# Notebook: nanobody variants against an acyl carrier protein

The target was an acyl carrier protein from Arcobacteraceae, possibly one domain of a longer chain.

Target sequence: MENVDKRVLKVLKSINSIGNFENSNNFLVDGLVDSLDIIRLITLLETEFEISINALDIVPENFDSINSIIKLINSKN

Starting nanobody, the first template, with both chains numbered straight through from their first residue: QVQLQESGGGLVQPGGSLRLSCAASGTISGILAIGWYRQAPGKERELVASILIDGTIEYAESVEGRFTISRDNVKNTLYLQMNSLKPEDTAMYYCRDIWRNSWGQGTQVTVSS

Backbone model:
């Protein structure tokens, strides 16, 4: 997969197909995802990127934007 | 906003056992990540054990095999069963809702002969 940002967006759209994730500075403040959606997002990101998301990763700052999610993914190698 | 209250700490001899409790004011089964931290004098708080909402459990290497985390969704209570206690387990133990960054006030565990 060449484009991590496109892959992240695809996962986000599978959760909320009409969400304007690309123009949001904070998905949680903008209401694009709720806490149940975060559960699904974690599972989908683990599968898509073959990473393990641990309890210490599960903070709002890691899931509130495409860039934040990319930084989390990159931290897992 | 979830309020957390720890209990069950105390003085115990090496090799002994204690069970800590953390009563939550809200529904504990809806918390994305909740866990136990400890802070020994002069040290930083460290994650000891955690439960994710899907039931996944993680332990610090220093306590694996000796401590067991669990939750009771009916009583809205998080537990930490601590067996084979060592002097280095002496610390203030805190319950934390990791997603909301909410902490309890702590309960002291002292392991001493």
């Amino acid at each position: 997969m060449e484009n991590v940002d496109k892959r992240v967006l695809k996962v986000l759209k599978s959760i909320n197909s009409i969400g304007n994730f690309e123009n949001s500075n904070n998905f949680l403040v903008d209401g694009l995802v709720d806490s149940l959606d975060i559960i699904r997002l974690i599972t989908l990101l683990e599968t898509e990127f073959e990473i393990s998301i641990n309890a210490l990763d599960i903070v709002p700052e890691n899931f509130d934007s495409i860039n934040s999610i990319i930084k989390l993914i990159n931290s897992k190698n | 906003q979830v309020q957390l209250q720890e209990s069950g700490g105390g003085l115990v001899q090496p090799g002994g056992s204690l069970r800590l409790s953390c009563a939550a004011s809200g529904t504990i089964s809806g918390i994305l990540a909740i866990g136990w931290y400890r802070q020994a004098p002069g040290k930083e708080r460290e994650l000891v054990a955690s439960i994710l909402i899907d039931g996944t459990i993680e332990y610090a290497e220093s306590v694996e095999g000796r401590f067991t985390i669990s939750r009771d969704n009916v009583k809205n209570t998080l537990y930490l069963q601590m067996n084979s206690l060592k002097p280095e387990d002496t610390a203030m133990y805190y319950c934390r809702d990791i997603w909301r960054n909410s902490w309890g006030q702590g309960t002291q565990v002292t392991v001493s002969s």

Every structure and every binding effect below was computed, not measured.

## 1. I98R

The first replacement fell in CDR3. Ile98 of the binder rested against Ala55 of the target, a small apolar residue in a helix. I98R exchanged that greasy, uncharged side chain for a long, positively charged one.

If I98R was introduced into the binder, binding to the target was predicted to weaken severely. The model offered no placement of Arg98 that could be trusted, so its new contacts cannot be described. A likely reason is that a charge is costly to bury against an apolar surface. The starting design remained the template.

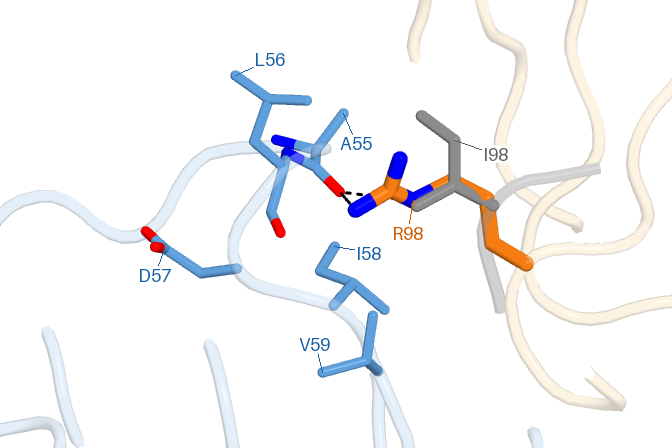
Close-up of I98R, with the old side chain in gray, the new one in orange and target residues Ala55, Leu56, Asp57, Ile58 and Val59 in blue. In every panel, a dashed line is a polar contact in that particular model; the text counts only contacts that most of the models share.

## 2. D54L

Asp54 sits in CDR2. In the template this acidic residue had no lasting contact with the target. D54L put an uncharged, branched apolar side chain in its place.

Entry for D54L: relative to the template, predicted binding improved. Leu54 came lightly against Ile39 and Thr43 of the target, both in a helix. The contact was slender, but an apolar side chain probably suits the neighborhood of Ile39 better than a negative charge does. D54L was carried forward, and the template now held Leu54.

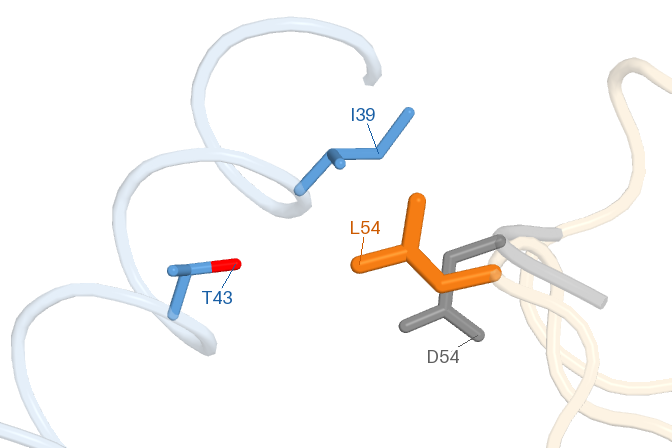
Close-up of D54L, with target residues Ile39 and Thr43.

## 3. G30L

Gly30 lies in CDR1 and has no side chain beyond a hydrogen. It made no steady contact with the target. G30L added a full apolar side chain at this position.

Entry G30L, predicted effect: favorable for binding. Yet Leu30 had no steady contact with the target either, so the modelled contacts do not explain the gain. The replacement was kept on the strength of the prediction alone, and the template now carried Leu30 and Leu54.

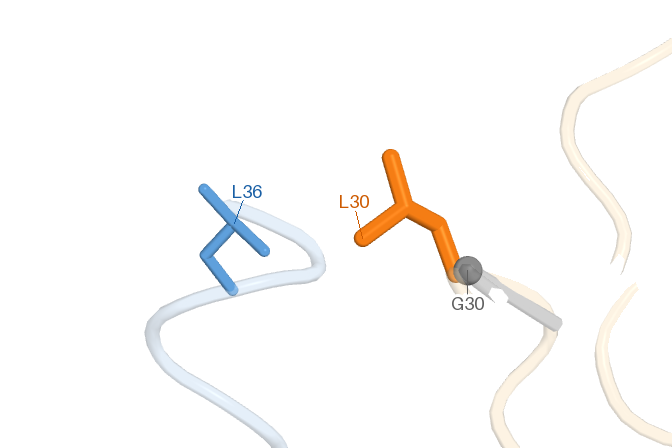
Close-up of G30L, with target residue Leu36.

## 4. L52T

Leu52, in CDR2, was already part of the interface, lying against Ala55 and Ile58 of the target. L52T replaced it with threonine, which is smaller and carries a hydroxyl group as well as a methyl.

With L52T introduced into the binder, binding to the target was predicted to improve. Thr52 kept both of its predecessor's contacts and added one with Asn54 of the target. Other binder residues shifted too: Leu54 now met Ile42, Glu58 hydrogen-bonded to the Asn54 side chain, and Ile98 reached Leu56. Threonine's mixed character may suit a spot where polar Asn54 lies beside apolar Ala55 and Ile58, though the changes elsewhere could account for part of the gain. L52T joined the template, alongside Leu30 and Leu54.

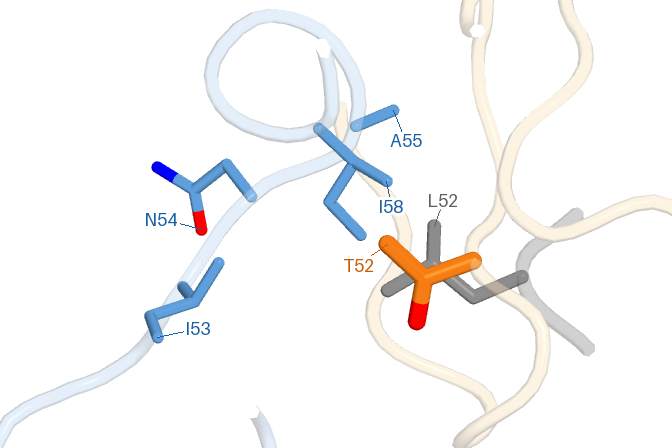
Close-up of L52T, with target residues Ile53, Asn54, Ala55 and Ile58.

## 5. L32R

Leu32 of CDR1 lay against three apolar target residues: Ile38 and Ile39 in a helix, and Ile58 in a loop. L32R set a long, positively charged side chain there.

Entry for L32R: relative to the template, predicted binding deteriorated sharply. Arg32 contacted and hydrogen-bonded to Ser35 of the target, but the contacts with all three isoleucines were gone. One new polar contact probably could not repay the loss of that apolar packing. The template was unchanged.

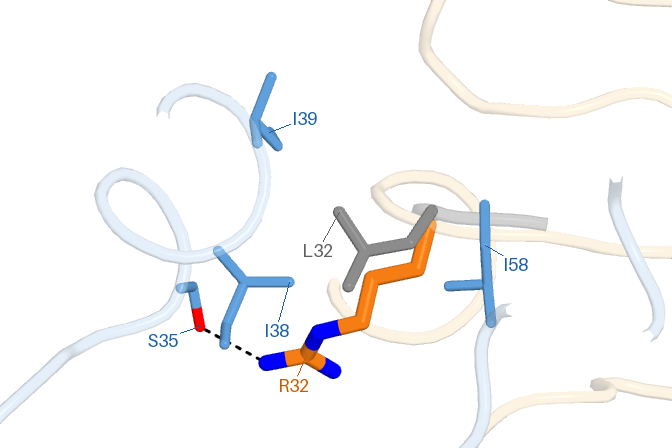
Close-up of L32R, with target residues Ser35, Ile38, Ile39 and Ile58.

## 6. E58S

Glu58, at the far end of CDR2, both touched Asn54 of the target and hydrogen-bonded to it. E58S cut this long acidic side chain down to a short, neutral, polar one.

Entry E58S, predicted effect: neutral for binding. Ser58 made no steady contact with the target, most simply because it is too short to reach. The contact with Asn54 therefore seems to have counted for little in the prediction, however attractive a hydrogen bond looks in a model. The template kept Glu58.

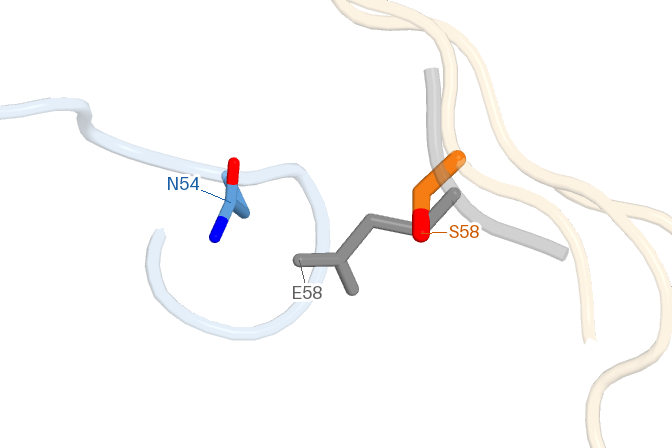
Close-up of E58S, with target residue Asn54.

## 7. I98D

This variant returned to position 98 in CDR3, where Ile98 now met both Ala55 and Leu56 of the target. I98D introduced a short side chain with a negative charge.

If I98D was introduced into the binder, binding to the target was predicted to weaken severely. Asp98 kept only faint contacts with Ala55, Leu56, Ile58 and Val59, while Tyr37 of the binder moved against Leu56. All four residues near Asp98 are apolar and offer a charge nothing to pair with. I98R had carried the opposite charge and also fared very badly in the predictions, so charge itself, rather than its sign, appears to be the problem. Ile98 stayed in the template.

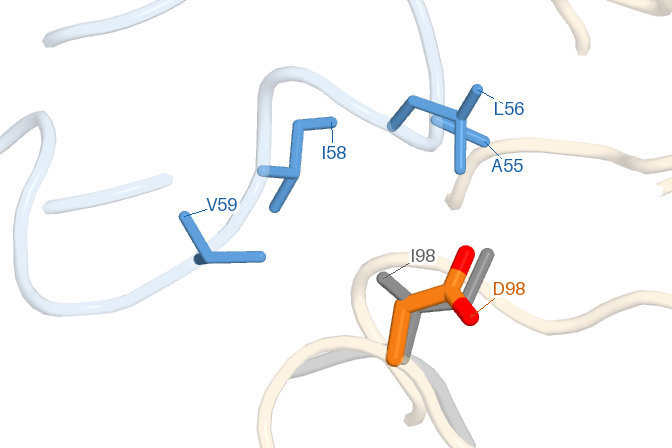
Close-up of I98D, with target residues Ala55, Leu56, Ile58 and Val59.

## 8. L54F

Leu54, the CDR2 residue brought in earlier, touched Ile42 of the target. L54F kept the side chain apolar but made it larger and aromatic.

Entry for L54F: relative to the template, predicted binding was essentially unchanged. Phe54 reached Ile39 as well as Ile42, while Thr52 of the binder lost its contact with Asn54. The gain and the loss may have offset each other. The template kept Leu54.

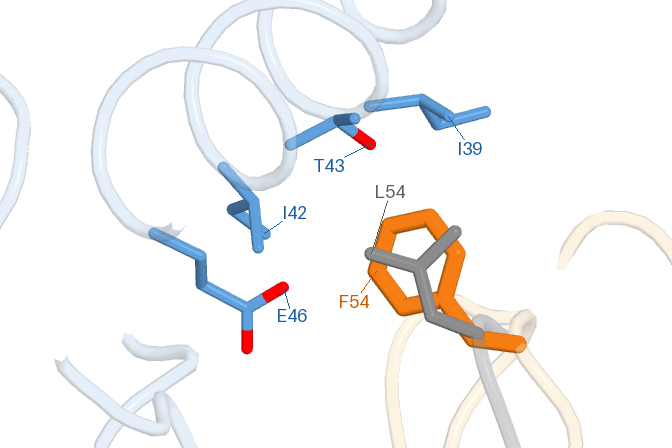
Close-up of L54F, with target residues Ile39, Ile42, Thr43 and Glu46.

## 9. L54I

The same CDR2 position was tried with isoleucine. L54I preserved the size and apolar character of Leu54 and moved only the branch point of the side chain, again facing Ile42 of the target.

Entry L54I, predicted effect: neutral for binding. Ile54 held the same contact with Ile42. With size, polarity and contact all preserved, little difference would be expected. Leu54 remained in the template.

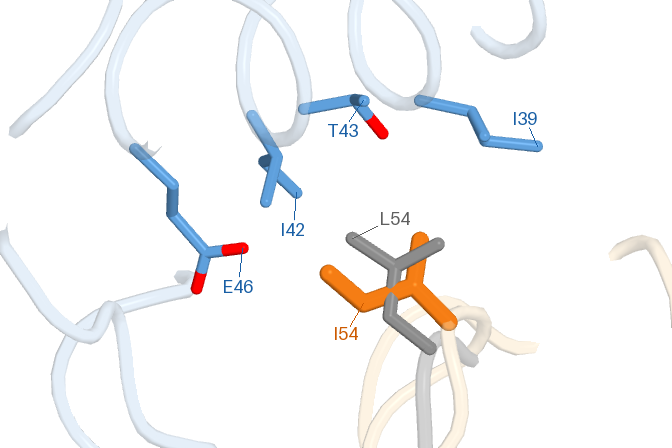
Close-up of L54I, with target residues Ile39, Ile42, Thr43 and Glu46.

## 10. L32F

Leu32 of CDR1, set among Ile38, Ile39 and Ile58 of the target, was next replaced by phenylalanine. L32F offered a broader, aromatic side chain with no charge.

With L32F in the binder, binding to the target was predicted to stay about the same. Phe32 held all three isoleucines and also touched Ser35, as did Leu30 of the binder. The extra contacts brought no visible benefit. Set beside L32R, the result suggests that this position needs an apolar side chain but is not particular about its shape. The template kept Leu32.

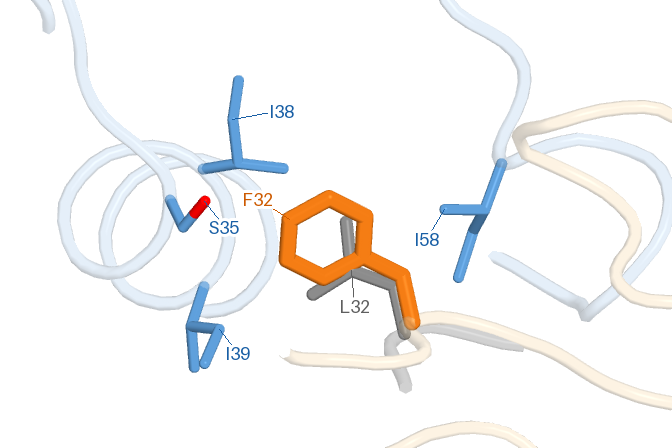
Close-up of L32F, with target residues Ser35, Ile38, Ile39 and Ile58.

## 11. I98F

Position 98 in CDR3 received an uncharged replacement this time. Ile98 lay against Ala55 and Leu56 of the target, and I98F put a larger aromatic side chain there.

Entry for I98F: relative to the template, predicted binding held level. Phe98 kept both contacts, although Glu58 of the binder lost its hydrogen bond to Asn54. Phenylalanine is apolar like isoleucine, which probably explains why it was tolerated where arginine and aspartate were not. Ile98 was retained.

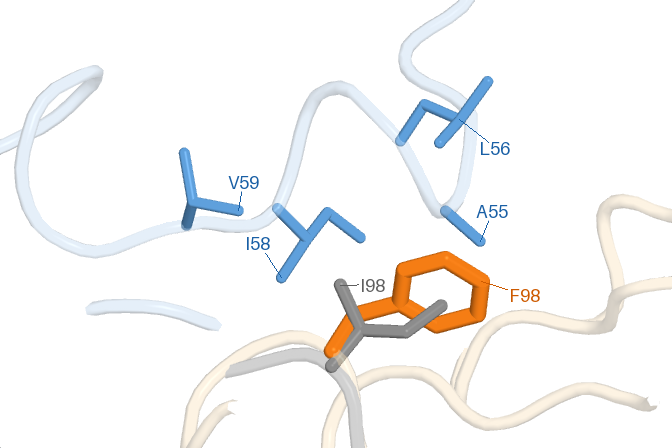
Close-up of I98F, with target residues Ala55, Leu56, Ile58 and Val59.

## 12. I51V

Ile51 belongs to CDR2 but sits at the margin of the interface, with only a faint contact to Ala55 of the target. I51V shortened it slightly, leaving it apolar and branched.

Entry I51V, predicted effect: neutral for binding. Val51 had the same faint contact with Ala55. So small a change in so marginal a side chain would be expected to matter little. The template stayed as it was.

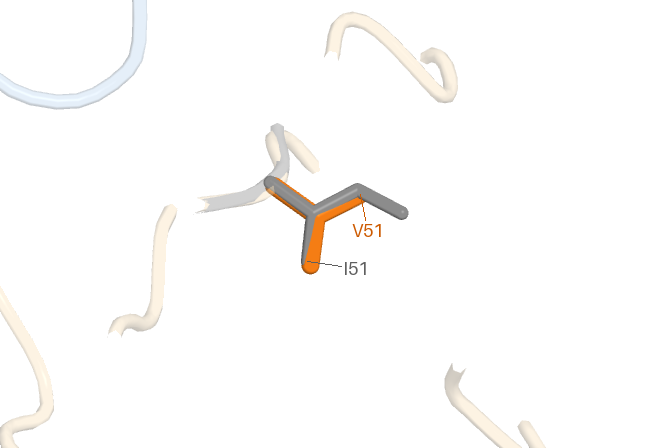
Close-up of I51V, with no target residue close enough to be drawn.

## 13. L54D

L54D restored the aspartate of the starting design at position 54, now with Leu30 and Thr52 also present. It would replace the Leu54 side chain that touched Ile42 of the target.

If L54D was introduced into the binder, binding to the target was predicted to weaken. Asp54 lost the contact with Ile42 and sat close to Glu46 of the target, which is also negatively charged. Like charges repel, and that, together with the lost apolar contact, probably accounts for the decline. Leucine, isoleucine and phenylalanine, which scarcely differed from one another here in the predictions, all avoid both problems. Leu54 stayed.

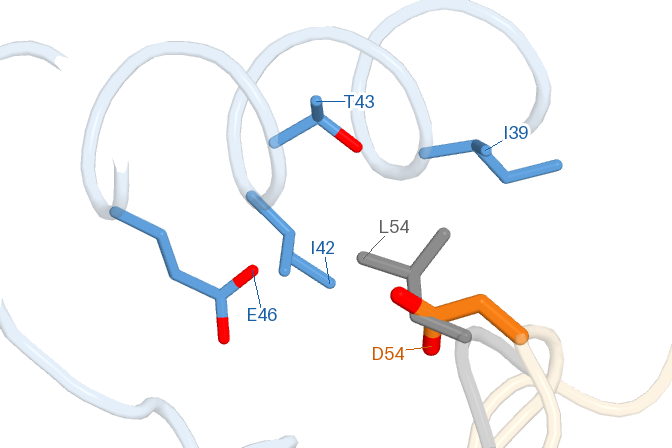
Close-up of L54D, with target residues Ile39, Ile42, Thr43 and Glu46.

## 14. T56W

Thr56, also in CDR2, grazed the target loop at Ser52, Ile53 and Asn54. T56W replaced this small side chain with the largest of the natural ones, an aromatic.

Entry for T56W: relative to the template, predicted binding deteriorated. Trp56 had only slight contacts, now with Glu46 and Ser52, and the ones with Ile53 and Asn54 were gone. The added bulk found no firm apolar partner, which may be why it did not pay. Thr56 was kept.

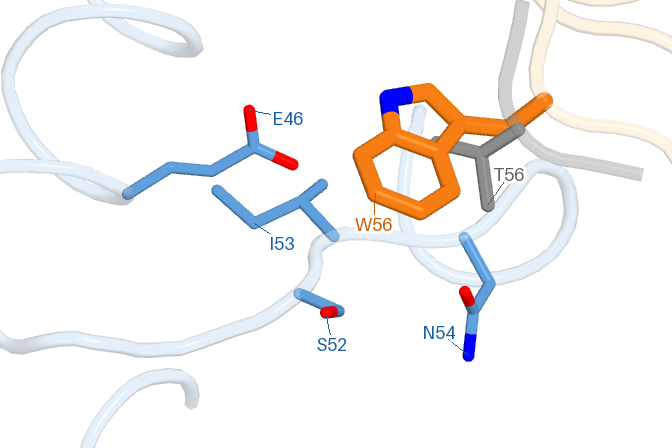
Close-up of T56W, with target residues Glu46, Ser52, Ile53 and Asn54.

## 15. I51E

Marginal position 51 was then given a charge. I51E replaced apolar Ile51, still only faintly in contact with Ala55 of the target, with a negatively charged glutamate.

Entry I51E, predicted effect: neutral for binding. Glu51 retained the same faint contact with Ala55. A charge probably costs little here because the side chain is hardly involved with the target, in contrast to position 98. The template kept Ile51.

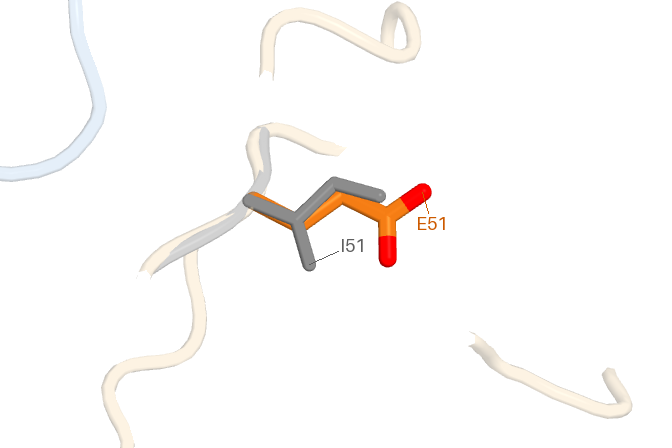
Close-up of I51E, with no target residue close enough to be drawn.

## 16. I53K

Ile53, in CDR2, lay against Ile39 of the target, one apolar side chain on another. I53K substituted a long side chain ending in a positive charge.

With I53K introduced into the binder, binding to the target was predicted to weaken. Lys53 still touched Ile39, but Thr52 of the binder lost its contact with Asn54. A charged side chain is probably a poorer partner for Ile39 than an apolar one, even when the contact survives. Ile53 remained.

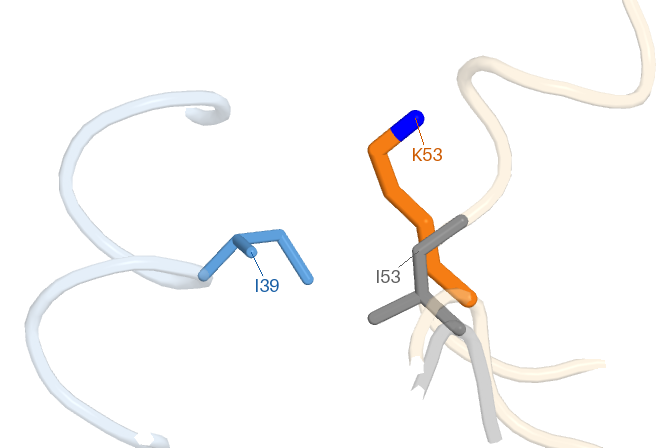
Close-up of I53K, with target residue Ile39.

## 17. I53R

The same position was tested with arginine. I53R again replaced the apolar partner of the target's Ile39 with a long, positively charged side chain, this one with a broader head group.

Entry for I53R: relative to the template, predicted binding declined. The pattern matched that of lysine: Arg53 kept the contact with Ile39, and Thr52 lost Asn54. The positive charge the two replacements share is the likeliest common cause. The template was not altered.

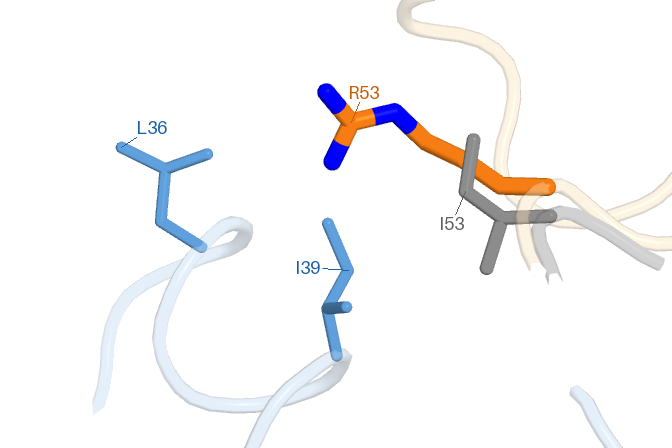
Close-up of I53R, with target residues Leu36 and Ile39.

## 18. S50K

Ser50, at the start of CDR2, is small and polar and came only lightly against Ala55 of the target. S50K introduced a much longer, positively charged side chain.

Entry S50K, predicted effect: strongly unfavorable for binding. No reliable position for Lys50 emerged from the model, so its contacts remain unknown. Size and charge changed together, and either could be to blame for the poor fit near Ala55. Ser50 stayed in the template.

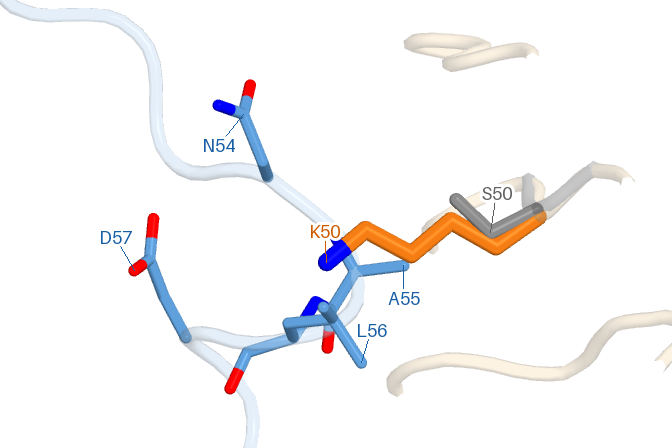
Close-up of S50K, with the variant laid onto the earlier design's pose, and target residues Asn54, Ala55, Leu56 and Asp57.

## 19. S29P

Ser29, in CDR1, made no steady contact with the target. S29P replaced it with proline, whose ring restricts the backbone.

If S29P was introduced into the binder, binding to the target was predicted to stay about the same. Pro29 had no steady contact either, which is consistent with a position that takes no direct part in the interface. Ser29 was retained.

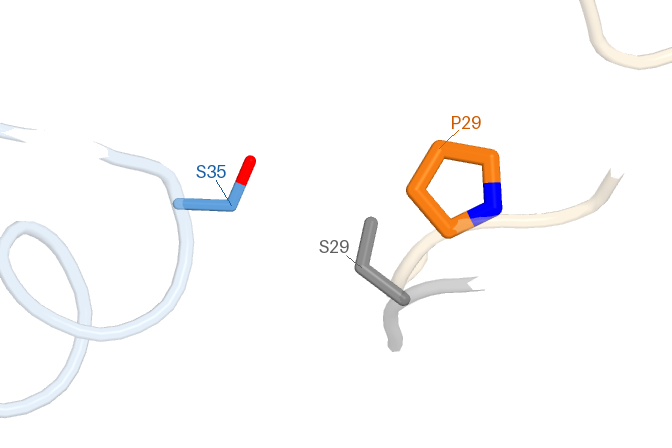
Close-up of S29P, with target residue Ser35.

## The best design

The best design overall was the template reached with L52T. It differs from the starting nanobody by three replacements, G30L, L52T and D54L, and was predicted to bind far better. The model was confident of its interface, but whether it binds in reality is unknown.

Final sequence: QVQLQESGGGLVQPGGSLRLSCAASGTISLILAIGWYRQAPGKERELVASITILGTIEYAESVEGRFTISRDNVKNTLYLQMNSLKPEDTAMYYCRDIWRNSWGQGTQVTVSS

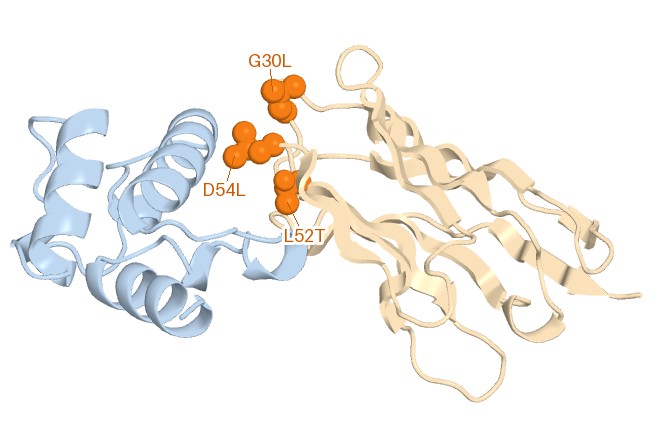
The whole final complex, with the target in pale blue, the binder in pale orange and the side chains that differ from the start shown as orange spheres.

## What this target wants from a binder

The predictions favor a binder that presents an apolar surface to the target's isoleucine-rich face. Leu32 covers Ile38, Ile39 and Ile58, and phenylalanine served equally well there, whereas arginine was very costly. Ile98 meets Ala55 and Leu56. Phenylalanine was again acceptable, and either charge was severely unfavorable.

In CDR2, position 53 should stay apolar against Ile39, since lysine and arginine both weakened predicted binding. Position 54 accepts leucine, isoleucine or phenylalanine near Ile42, while aspartate is best avoided close to Glu46. At position 52, threonine was favored over leucine, perhaps because it can meet both Asn54 and its apolar neighbors.

Trp99 of the binder touches Leu28, Ile38, Ile58, Val59, Pro60 and Phe63, the widest set of contacts in the interface. Ala33 lies against Ala55 and Ile58, and Leu47 against Leu56. None of these three was varied, so their importance is inferred from contacts alone.

Some positions are more forgiving. Glu58 could lose its hydrogen bond to Asn54 without a clear predicted cost, and position 51 tolerated even a negative charge. Small residues look safer at 50 and 56, where lysine and tryptophan, respectively, were unfavorable, though each was the only replacement tried. Leucine at 30 was favored for reasons the contacts do not reveal.

The broader lesson is to judge a charge by its surroundings. It was costly where the side chain lay against apolar target residues, and harmless at position 51, where it hardly met the target.